Interviewer: The target is formamidopyrimidine-DNA glycosylase from Shewanella sp.: PELPEVEVTRQGIAPHLVEQTVVDLVIRNASLRWPVPELAKQIIGQTIRQVRRRAKYLLIDTDAGTSIVHLGMSGSLRILPHDTPVEKHDHIDLVLANGRILRFNDPRRFGAWLWCQLPEEAHPLLEKLGPEPLTDAFNVNQLAAALAGKKKAIKLCLMDNHIVVGVGNIYANEALFAAGIHPEAEAGKIDIERLTVLVAEVKQILAHAIKQGGTTLKDFTNAEGKPGYFAQKLHVYGRGGETCTQCGNLLSEIRLGQRTTVFCGICQTR

The starting binder is a nanobody: QVQLQESGGGLVQAGGSLRLSCAASGSISSNDSMGWYRQAPGKQREFVAISMGRRTFYAGSVKGRFTISRDNAKNTVYLQMNSLEPEDTAVYYCNVYQGVDLYWGQGTQVTVSA

The two are predicted to dock like this:
């Protein structure tokens, strides 16, 4: 899941969690990206105050601390009746007093379920994160300052969570196409006018993805489907060798930072 | 509509036992969550014990001392409270969730003297 899918997940689960009392945390498999800490059980007896998001982390707040949840590559969350049969890869249930559970399924176990009693700014996973892209903290002046002197390709910088969070491979490809910027362009040499367009396109693409994901919100109370996962029309990603939707030229495909990168060599300039 | 009536509260010495009952009017499914909460003077209401289907859940402070049980035929939930401590002094409330609907009883006073 990318940032839009995680935000849709937050929106889908939050109405079912806020102001609910937690009566148990059932850990069937603690072996995720990091072991689920025993301290995570301090949530038992607590009332959930809010469900937030920072980058791709979901933050479930209580007065005693915050559960930090990451979906990894294959993780999903659902709101289910407590008596719903356990399936393969259902690793964690957060049991609520109203007879519902928040169930975490993660076949690859690259996700995380952690507990934080520190200010989140001090947590090792959160402390060095860049700004949220859909806030005013991500803006052309901030981006230009972060890119100053950088010789790396702009795509790699855009995907760097210390510069801006939540721009993954799909959205980096799409935003650079929309902005007309070659993915290998030297980040520190892109002029302010072109960065202004790039910032706007990143915001527009992520906001549109979240809006489209709103159509899946009812799926979070359903045992079927993939809540928070939704299709988008893509201009370049996954379309190497096909024609550019803007100019008709064949799309180029390269490997950049071990990631597939697709761009139009006519529309996207260095 | 569900109406709940608690009974069985009272005064007891530390180390003693009480059994609370909560009778529900109306139709209750065995999978509906029924539970006990308590509120001591000056404190927020807190979860004590919950029964949903075949599962039971207890607050850490009462685990091992209190037992929730349920008679689905009588629409009644019970709380057996053993080894009572003065800290257990509170008004005890019964509730039930039916989907999004939450119903509370009027409460029964439990007082545990030293």
């Amino acid at each position: 899941p990318e940032l839009p899918e995680v935000e849709v997940t937050r929106q889908g689960i939050a109405p079912h969690l806020v102001e609910q009392t937690v009566v148990d945390l059932v850990i069937r498999n603690a072996s995720l990206r990091w072991p689920v800490p025993e301290l995570a059980k301090q949530i038992i007896g607590q009332t959930i105050r809010q469900v937030r998001r920072r980058a791709k982390y979901l933050l479930i707040d209580t007065d005693a601390g915050t559960s930090i949840v990451h979906l990894g590559m294959s993780g999903s969350l659902r709101i289910l009746p407590h008596d719903t049969p356990v399936e393969k890869h259902d690793h964690i249930d957060l049991v609520l007093a109203n007879g519902r559970i928040l169930r975490f399924n993660d076949p690859r176990r690259f996700g995380a379920w952690l507990w934080c009693q520190l200010p989140e700014e001090a947590h090792p996973l959160l402390e060095k994160l860049g700004p949220e892209p859909l806030t005013d903290a991500f803006n052309v002046n901030q981006l230009a300052a972060a890119l100053a002197g950088k010789k790396k390709a702009i795509k790699l910088c855009l995907m760097d969570n210390h510069i801006v969070v939540g721009v993954g491979n799909i959205y980096a490809n799409e935003a650079l196409f929309a902005a007309g910027i070659h993915p290998e362009a030297e980040a520190g040499k892109i002029d302010i006018e072109r960065l202004t367009v790039l910032v706007a396109e990143v915001k527009q693409i992520l906001a549109h993805a979240i809006k489209q994901g709103g159509t899946t919100l009812k799926d979070f109370t359903n045992a079927e489907g993939k809540p928070g996962y939704f299709a988008q029309k893509l201009h370049v990603y996954g379309r190497g060798g096909e024609t550019c939707t803007q100019c008709g030229n064949l799309l180029s495909e390269i490997r950049l930072g071990q990631r597939t990168t697709v761009f139009c060599g006519i529309c996207q300039t260095r | 509509q569900v109406q709940l009536q608690e009974s069985g509260g009272g005064l007891v010495q530390a180390g003693g036992s009480l059994r609370l009952s909560c009778a529900a009017s109306g139709s209750i499914s065995s999978n509906d969550s029924m539970g006990w909460y308590r509120q001591a003077p000056g404190k927020q209401r807190e979860f004590v014990a919950i029964s949903m289907g075949r599962r039971t859940f207890y607050a850490g402070s009462v685990k091992g001392r209190f037992t929730i049980s349920r008679d689905n035929a009588k629409n009644t939930v019970y709380l057996q409270m053993n080894s009572l401590e003065p800290e257990d002094t509170a008004v005890y409330y019964c509730n039930v969730y039916q989907g999004v609907d939450l119903y509370w009883g009027q409460g029964t006073q439990v007082t545990v003297s030293a």

Where do they meet?

Designer: Every structure and binding effect here is computed, not measured. Numbering runs sequentially along each chain, with no antibody scheme. The nanobody covers a patch of target strands and adjoining loops. Its framework F47 lies on target T21, V23 and G45. In CDR2, I50 meets target V23 and A97, M52 meets H82, V95 and G99, F57 covers V23, D24 and V95, and R55 hydrogen-bonds to the H82 backbone. In CDR1, N31 hydrogen-bonds to target D83, while S33 bonds to the A97 backbone and touches N98. In CDR3, Y97 rests on target A97 and N98.

Interviewer: Taking that as the parent, evaluate N31A+M52N+R55T+F57Y: better binder, worse binder, or equivalent?

Designer: A far worse binder, by prediction. The edits remove the side chains bonding to target D83 and H82, put a polar amide where methionine lies against V95, and add a hydroxyl to the ring over V23. The candidate has no reliable placement, and no single edit can be blamed.

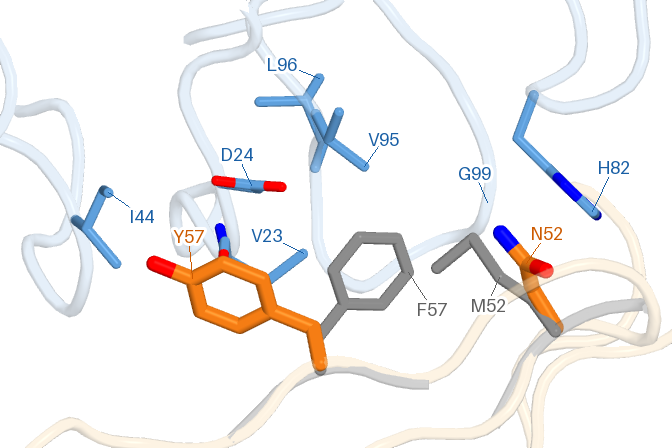
F57Y and M52N overlaid on the parent's pose near target V23, D24, H82 and V95, with old side chains gray, new ones orange and target residues blue. In every panel, a dashed line is a polar contact in that particular model; only those that persist from model to model count as bonds in the text.

Interviewer: Is binding enhanced by I50L+Y97F?

Designer: No, it is predicted to be greatly diminished. Leucine moves the branch point of the side chain against target V23 and A97, and phenylalanine drops the hydroxyl from the ring beside N98. Both edits look conservative, yet together they leave the binding position uncertain.

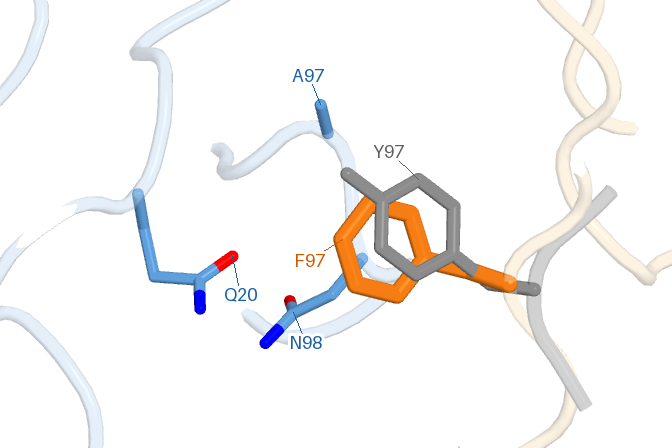
Y97F beside target Q20, A97 and N98.

Interviewer: Briefly: M52I and binding?

Designer: It impairs predicted binding. Flexible methionine reaches target H82, V95 and G99, whereas isoleucine is shorter and branches near the backbone. It may fit less easily in this parent, though its contacts cannot be assigned.

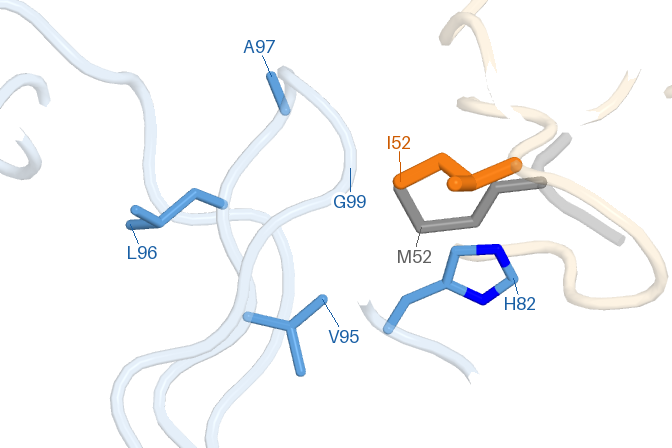
M52I near target H82, V95 and G99.

Interviewer: Is N31F+S33T+G53E+Y97S bad news for binding?

Designer: Yes, very bad news in the prediction. The binder gives up its partner for target D83 and its ring on A97 and N98, while adding a methyl near A97 and a charge near H82. No dependable complex emerges to show which matters most.

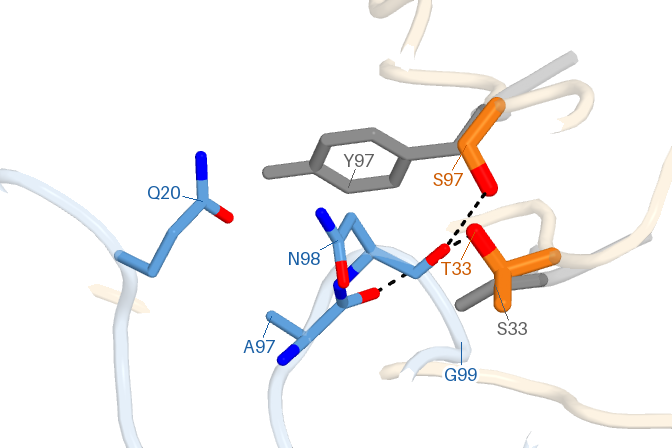
S33T and Y97S near target A97, N98 and G99.

Interviewer: How does N31W+S33T+F57M+Y97M compare: better, worse, or equivalent?

Designer: Far worse, as modelled. Tryptophan replaces the amide bonding to target D83, threonine adds bulk beside A97, and methionines replace the rings on V23 and N98. Losing those flat surfaces may hurt, but the new arrangement is unresolved.

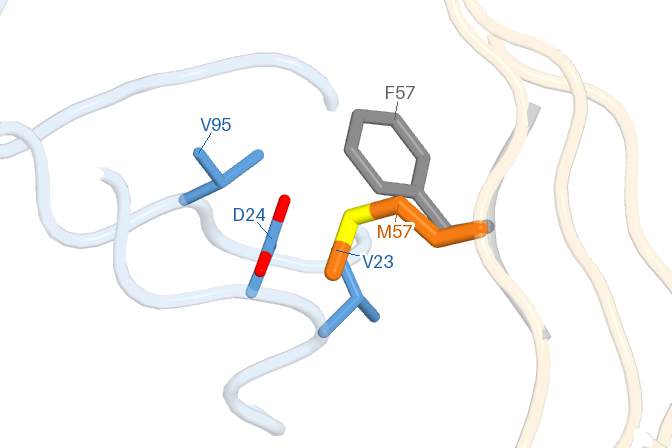
F57M overlaid on the parent's pose at target V23, D24 and V95.

Interviewer: Does F57L alone enhance binding?

Designer: No, computed binding falls sharply. The parent's ring spans target V23, D24 and V95, and with leucine the nanobody finds no convincing position. I infer that being hydrophobic is not enough here, and that the breadth of a ring matters.

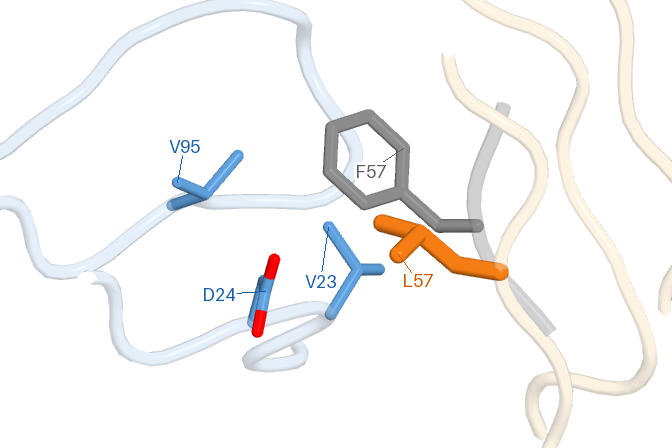
F57L against target V23, D24 and V95.

Interviewer: In brief, S33P and binding?

Designer: It improves predicted binding, and this candidate becomes the parent. Proline gives up serine's hydrogen bond to the target A97 backbone but stays against N98. The contacts alone do not explain the gain. Proline restricts backbone motion, so it may hold CDR1 in a suitable shape.

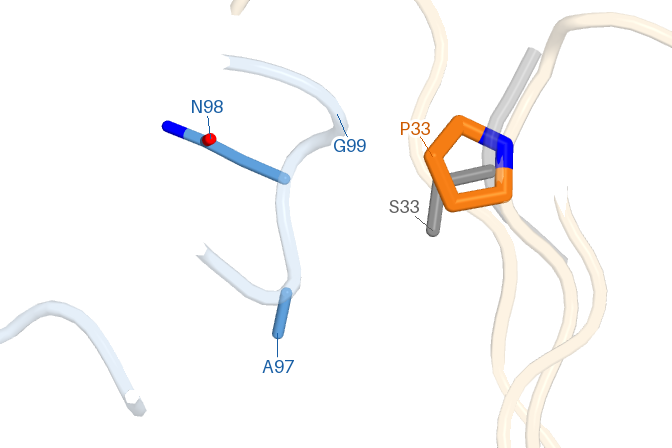
S33P beside target A97, N98 and G99.

Interviewer: Does F57Y+Y97N spell bad news?

Designer: No, the prediction is good news, and both edits carry forward. Y57 keeps the ring on target V23, D24 and V95, while N97 touches N98 but not A97. Binder P33 now reaches target A97, although binder N31 and R55 lose their hydrogen bonds. Tyrosine may suit a patch that mixes valines with an aspartate, but neither edit can take sole credit.

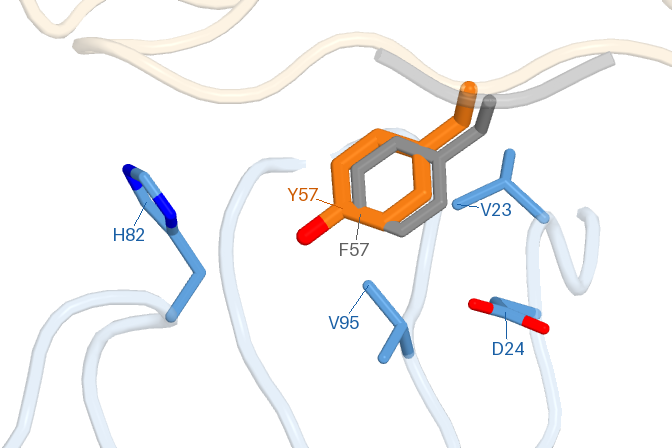
F57Y among target V23, D24, H82 and V95.

Interviewer: Evaluate M52I+R55K+N97Y+V100D: better, worse, or equivalent?

Designer: A better binder, as computed, and the new parent. Restored Y97 covers target A97 as well as N98. I52 keeps H82 and G99, losing the A97 contact that methionine has in the outgoing parent. K55 only grazes H82, like the arginine, and binder position 100 has no lasting contact before or after. Binder F47 also regains target G45, and I50 regains V23. M52I is unfavorable alone in the starting design, so either its surroundings matter or the other edits outweigh it.

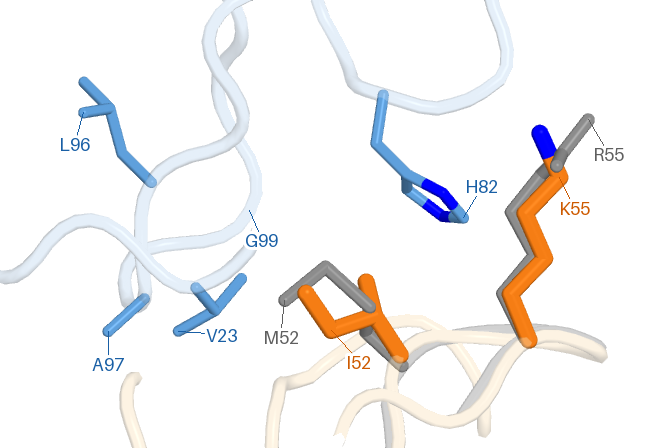
M52I and R55K near target H82, A97 and G99.

Interviewer: Is binding enhanced by Y57H+Y97T?

Designer: No, it is predicted to be diminished. Histidine stays on target V23, D24 and V95 and even adds a hydrogen bond to D24, while threonine keeps N98 but loses A97. The new bond apparently does not compensate for the smaller side chains.

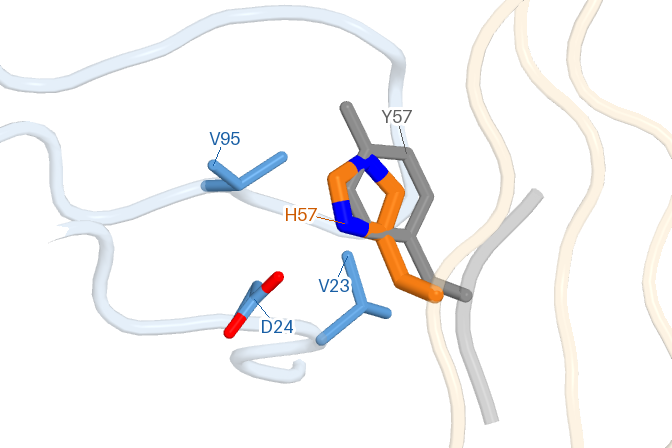
Y57H at target V23, D24 and V95.

Interviewer: Briefly: I52K+K55R+Y57E+Y97Q and binding?

Designer: It severely impairs modelled binding, leaving no trustworthy pose. Lysine brings a charge to the contact with target H82 and G99, and both tyrosine rings disappear. Glutamate would sit by the target's valines and acidic D24, plausibly a poor match, though its effect is not isolated.

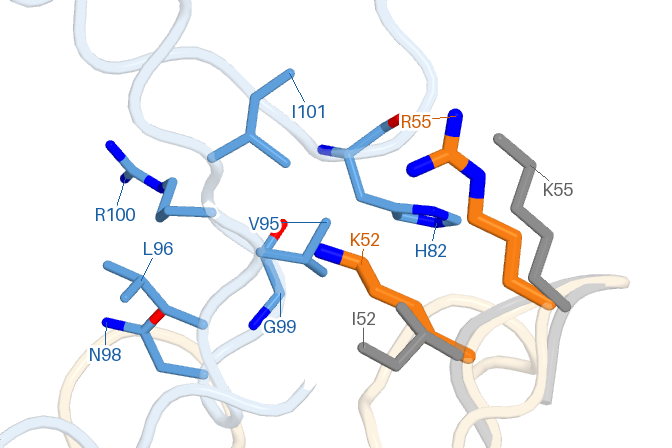
I52K and K55R overlaid on the parent's pose near target H82, V95 and G99.

Interviewer: Is I50P+Y57S bad news?

Designer: Yes, a large loss is expected. Binder I50 and Y57 share target V23 and extend to A97 and V95 respectively. Shrinking both probably uncovers that hydrophobic patch, and proline may distort the binder's strand. The new contacts are too uncertain to confirm this.

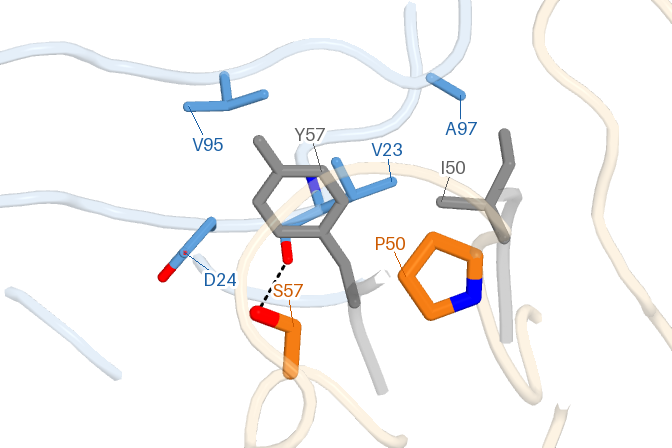
Y57S and I50P near target V23, D24, V95 and A97.

Interviewer: And G53P: better, worse, or equivalent?

Designer: Far worse, by prediction. Glycine only brushes target H82, whereas proline presses against it and forms a backbone hydrogen bond. Binder Y37 also gains packing and a hydrogen bond with target T21. These added contacts do not explain the loss. Perhaps CDR2 needs a backbone shape that glycine permits and proline strains.

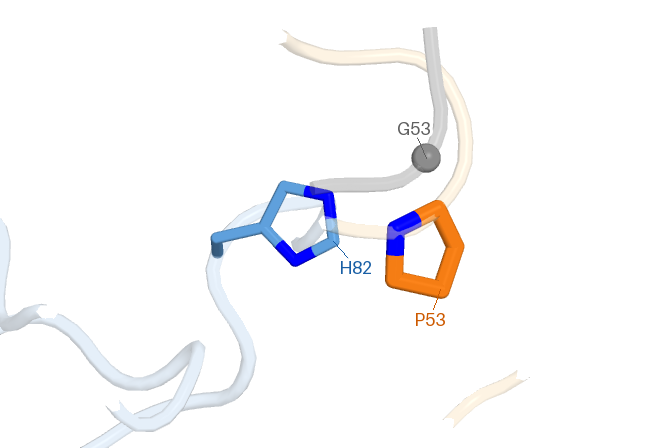
G53P beside target H82.

Interviewer: Does P33G+D100T enhance binding?

Designer: No, predicted binding is much diminished, with no settled pose. Glycine removes the ring against target N98 and loosens the backbone. Since binder D100 has no persistent target contact, I suspect P33G, but the pair cannot prove it.

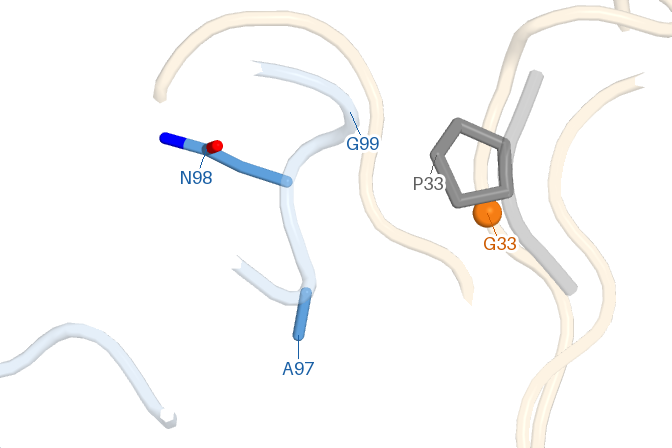
P33G near target A97, N98 and G99.

Interviewer: In short, P33R and binding?

Designer: It greatly impairs computed binding. A long, charged side chain replaces compact proline against target N98, and the nanobody cannot be placed reliably. Crowding, lost rigidity or both could be responsible.

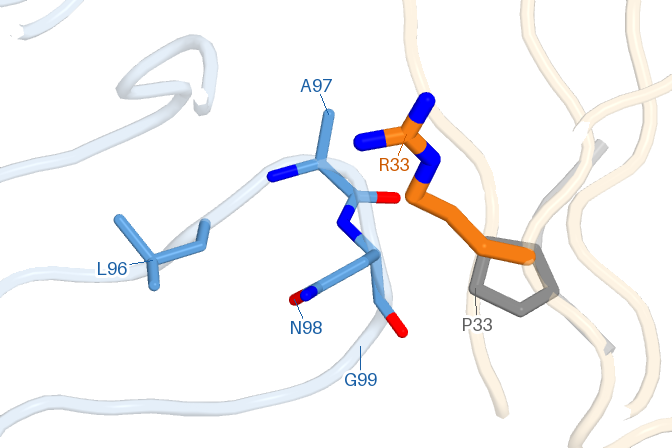
P33R overlaid on the parent's pose beside target L96, A97, N98 and G99.

Interviewer: Is P33F+G53Q+Y57W+Y97R bad news for binding?

Designer: Yes, very bad news as modelled. The edits add bulk facing target N98, H82 and the valines, and swap the ring on A97 for a charged chain. Overcrowding is plausible, but with an undetermined pose and simultaneous edits, tryptophan itself cannot be judged.

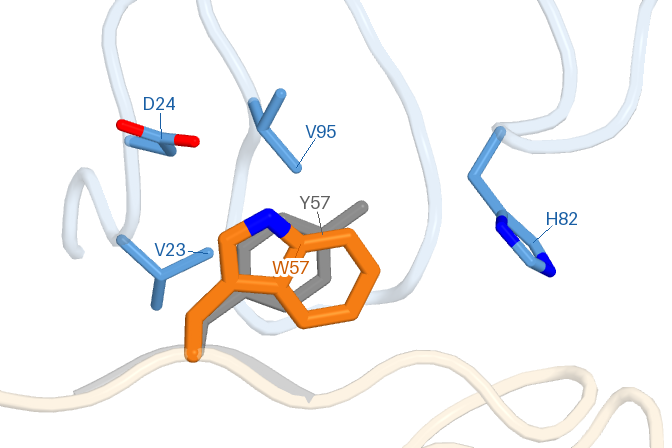
Y57W overlaid on the parent's pose near target V23, D24, H82 and V95.

Interviewer: Evaluate Y97L: better, worse, or equivalent?

Designer: A far worse binder, the prediction says. Leucine retains target N98 but loses tyrosine's contact with A97. That cannot be the whole explanation, because asparagine also misses A97 and appears in an improved candidate. This spot beside the N98 amide may prefer a side chain with some polarity.

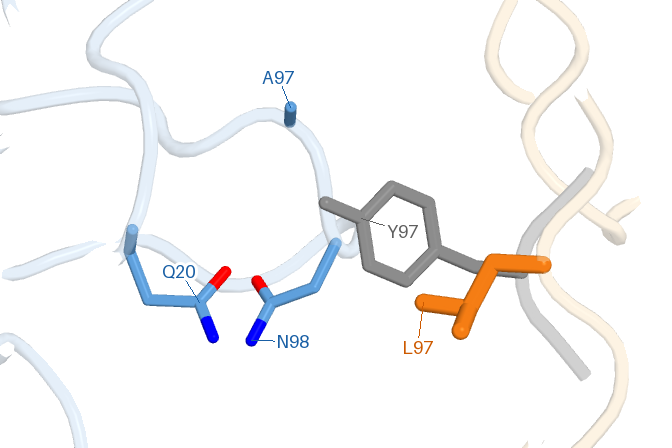
Y97L beside target Q20, A97 and N98.

Interviewer: Which design is best overall?

Designer: The one carrying S33P+M52I+R55K+F57Y+V100D, with position 97 back at tyrosine. It is predicted to bind far better than the start, and its interface is modelled with confidence: QVQLQESGGGLVQAGGSLRLSCAASGSISSNDPMGWYRQAPGKQREFVAISIGRKTYYAGSVKGRFTISRDNAKNTVYLQMNSLEPEDTAVYYCNVYQGDDLYWGQGTQVTVSA

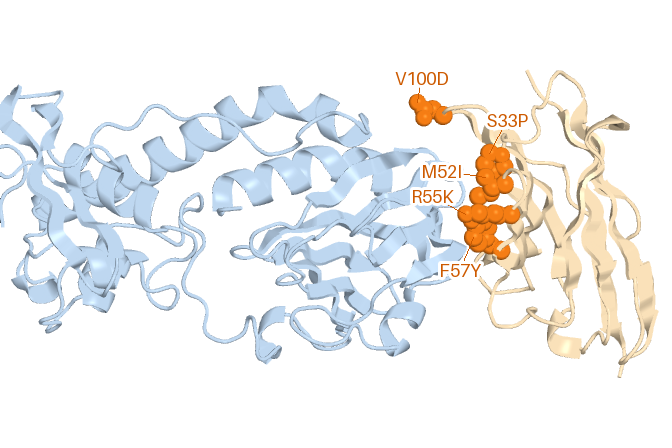
The whole final complex, with the target pale blue, the binder pale orange and side chains that differ from the start as orange spheres.

Interviewer: What does this target want from a binder?

Designer: The predictions favor close packing over extra hydrogen bonds. Binder F47 and I50 supply hydrophobic cover around target V23, and position 57 favors an aromatic ring across V23, D24 and V95, tyrosine in the best design. Target A97 and N98 suit tyrosine at binder 97, with compact, rigid proline at 33 beside N98. Near target H82, the favored design has a hydrophobic residue at 52 and glycine at 53. Binder K55 and D100 make little or no contact, and their individual value is unknown.

The predictions disfavor leucine at 57 or 97, arginine at 33 and proline at 53, along with combinations that strip away the rings or load this face with charge and bulk.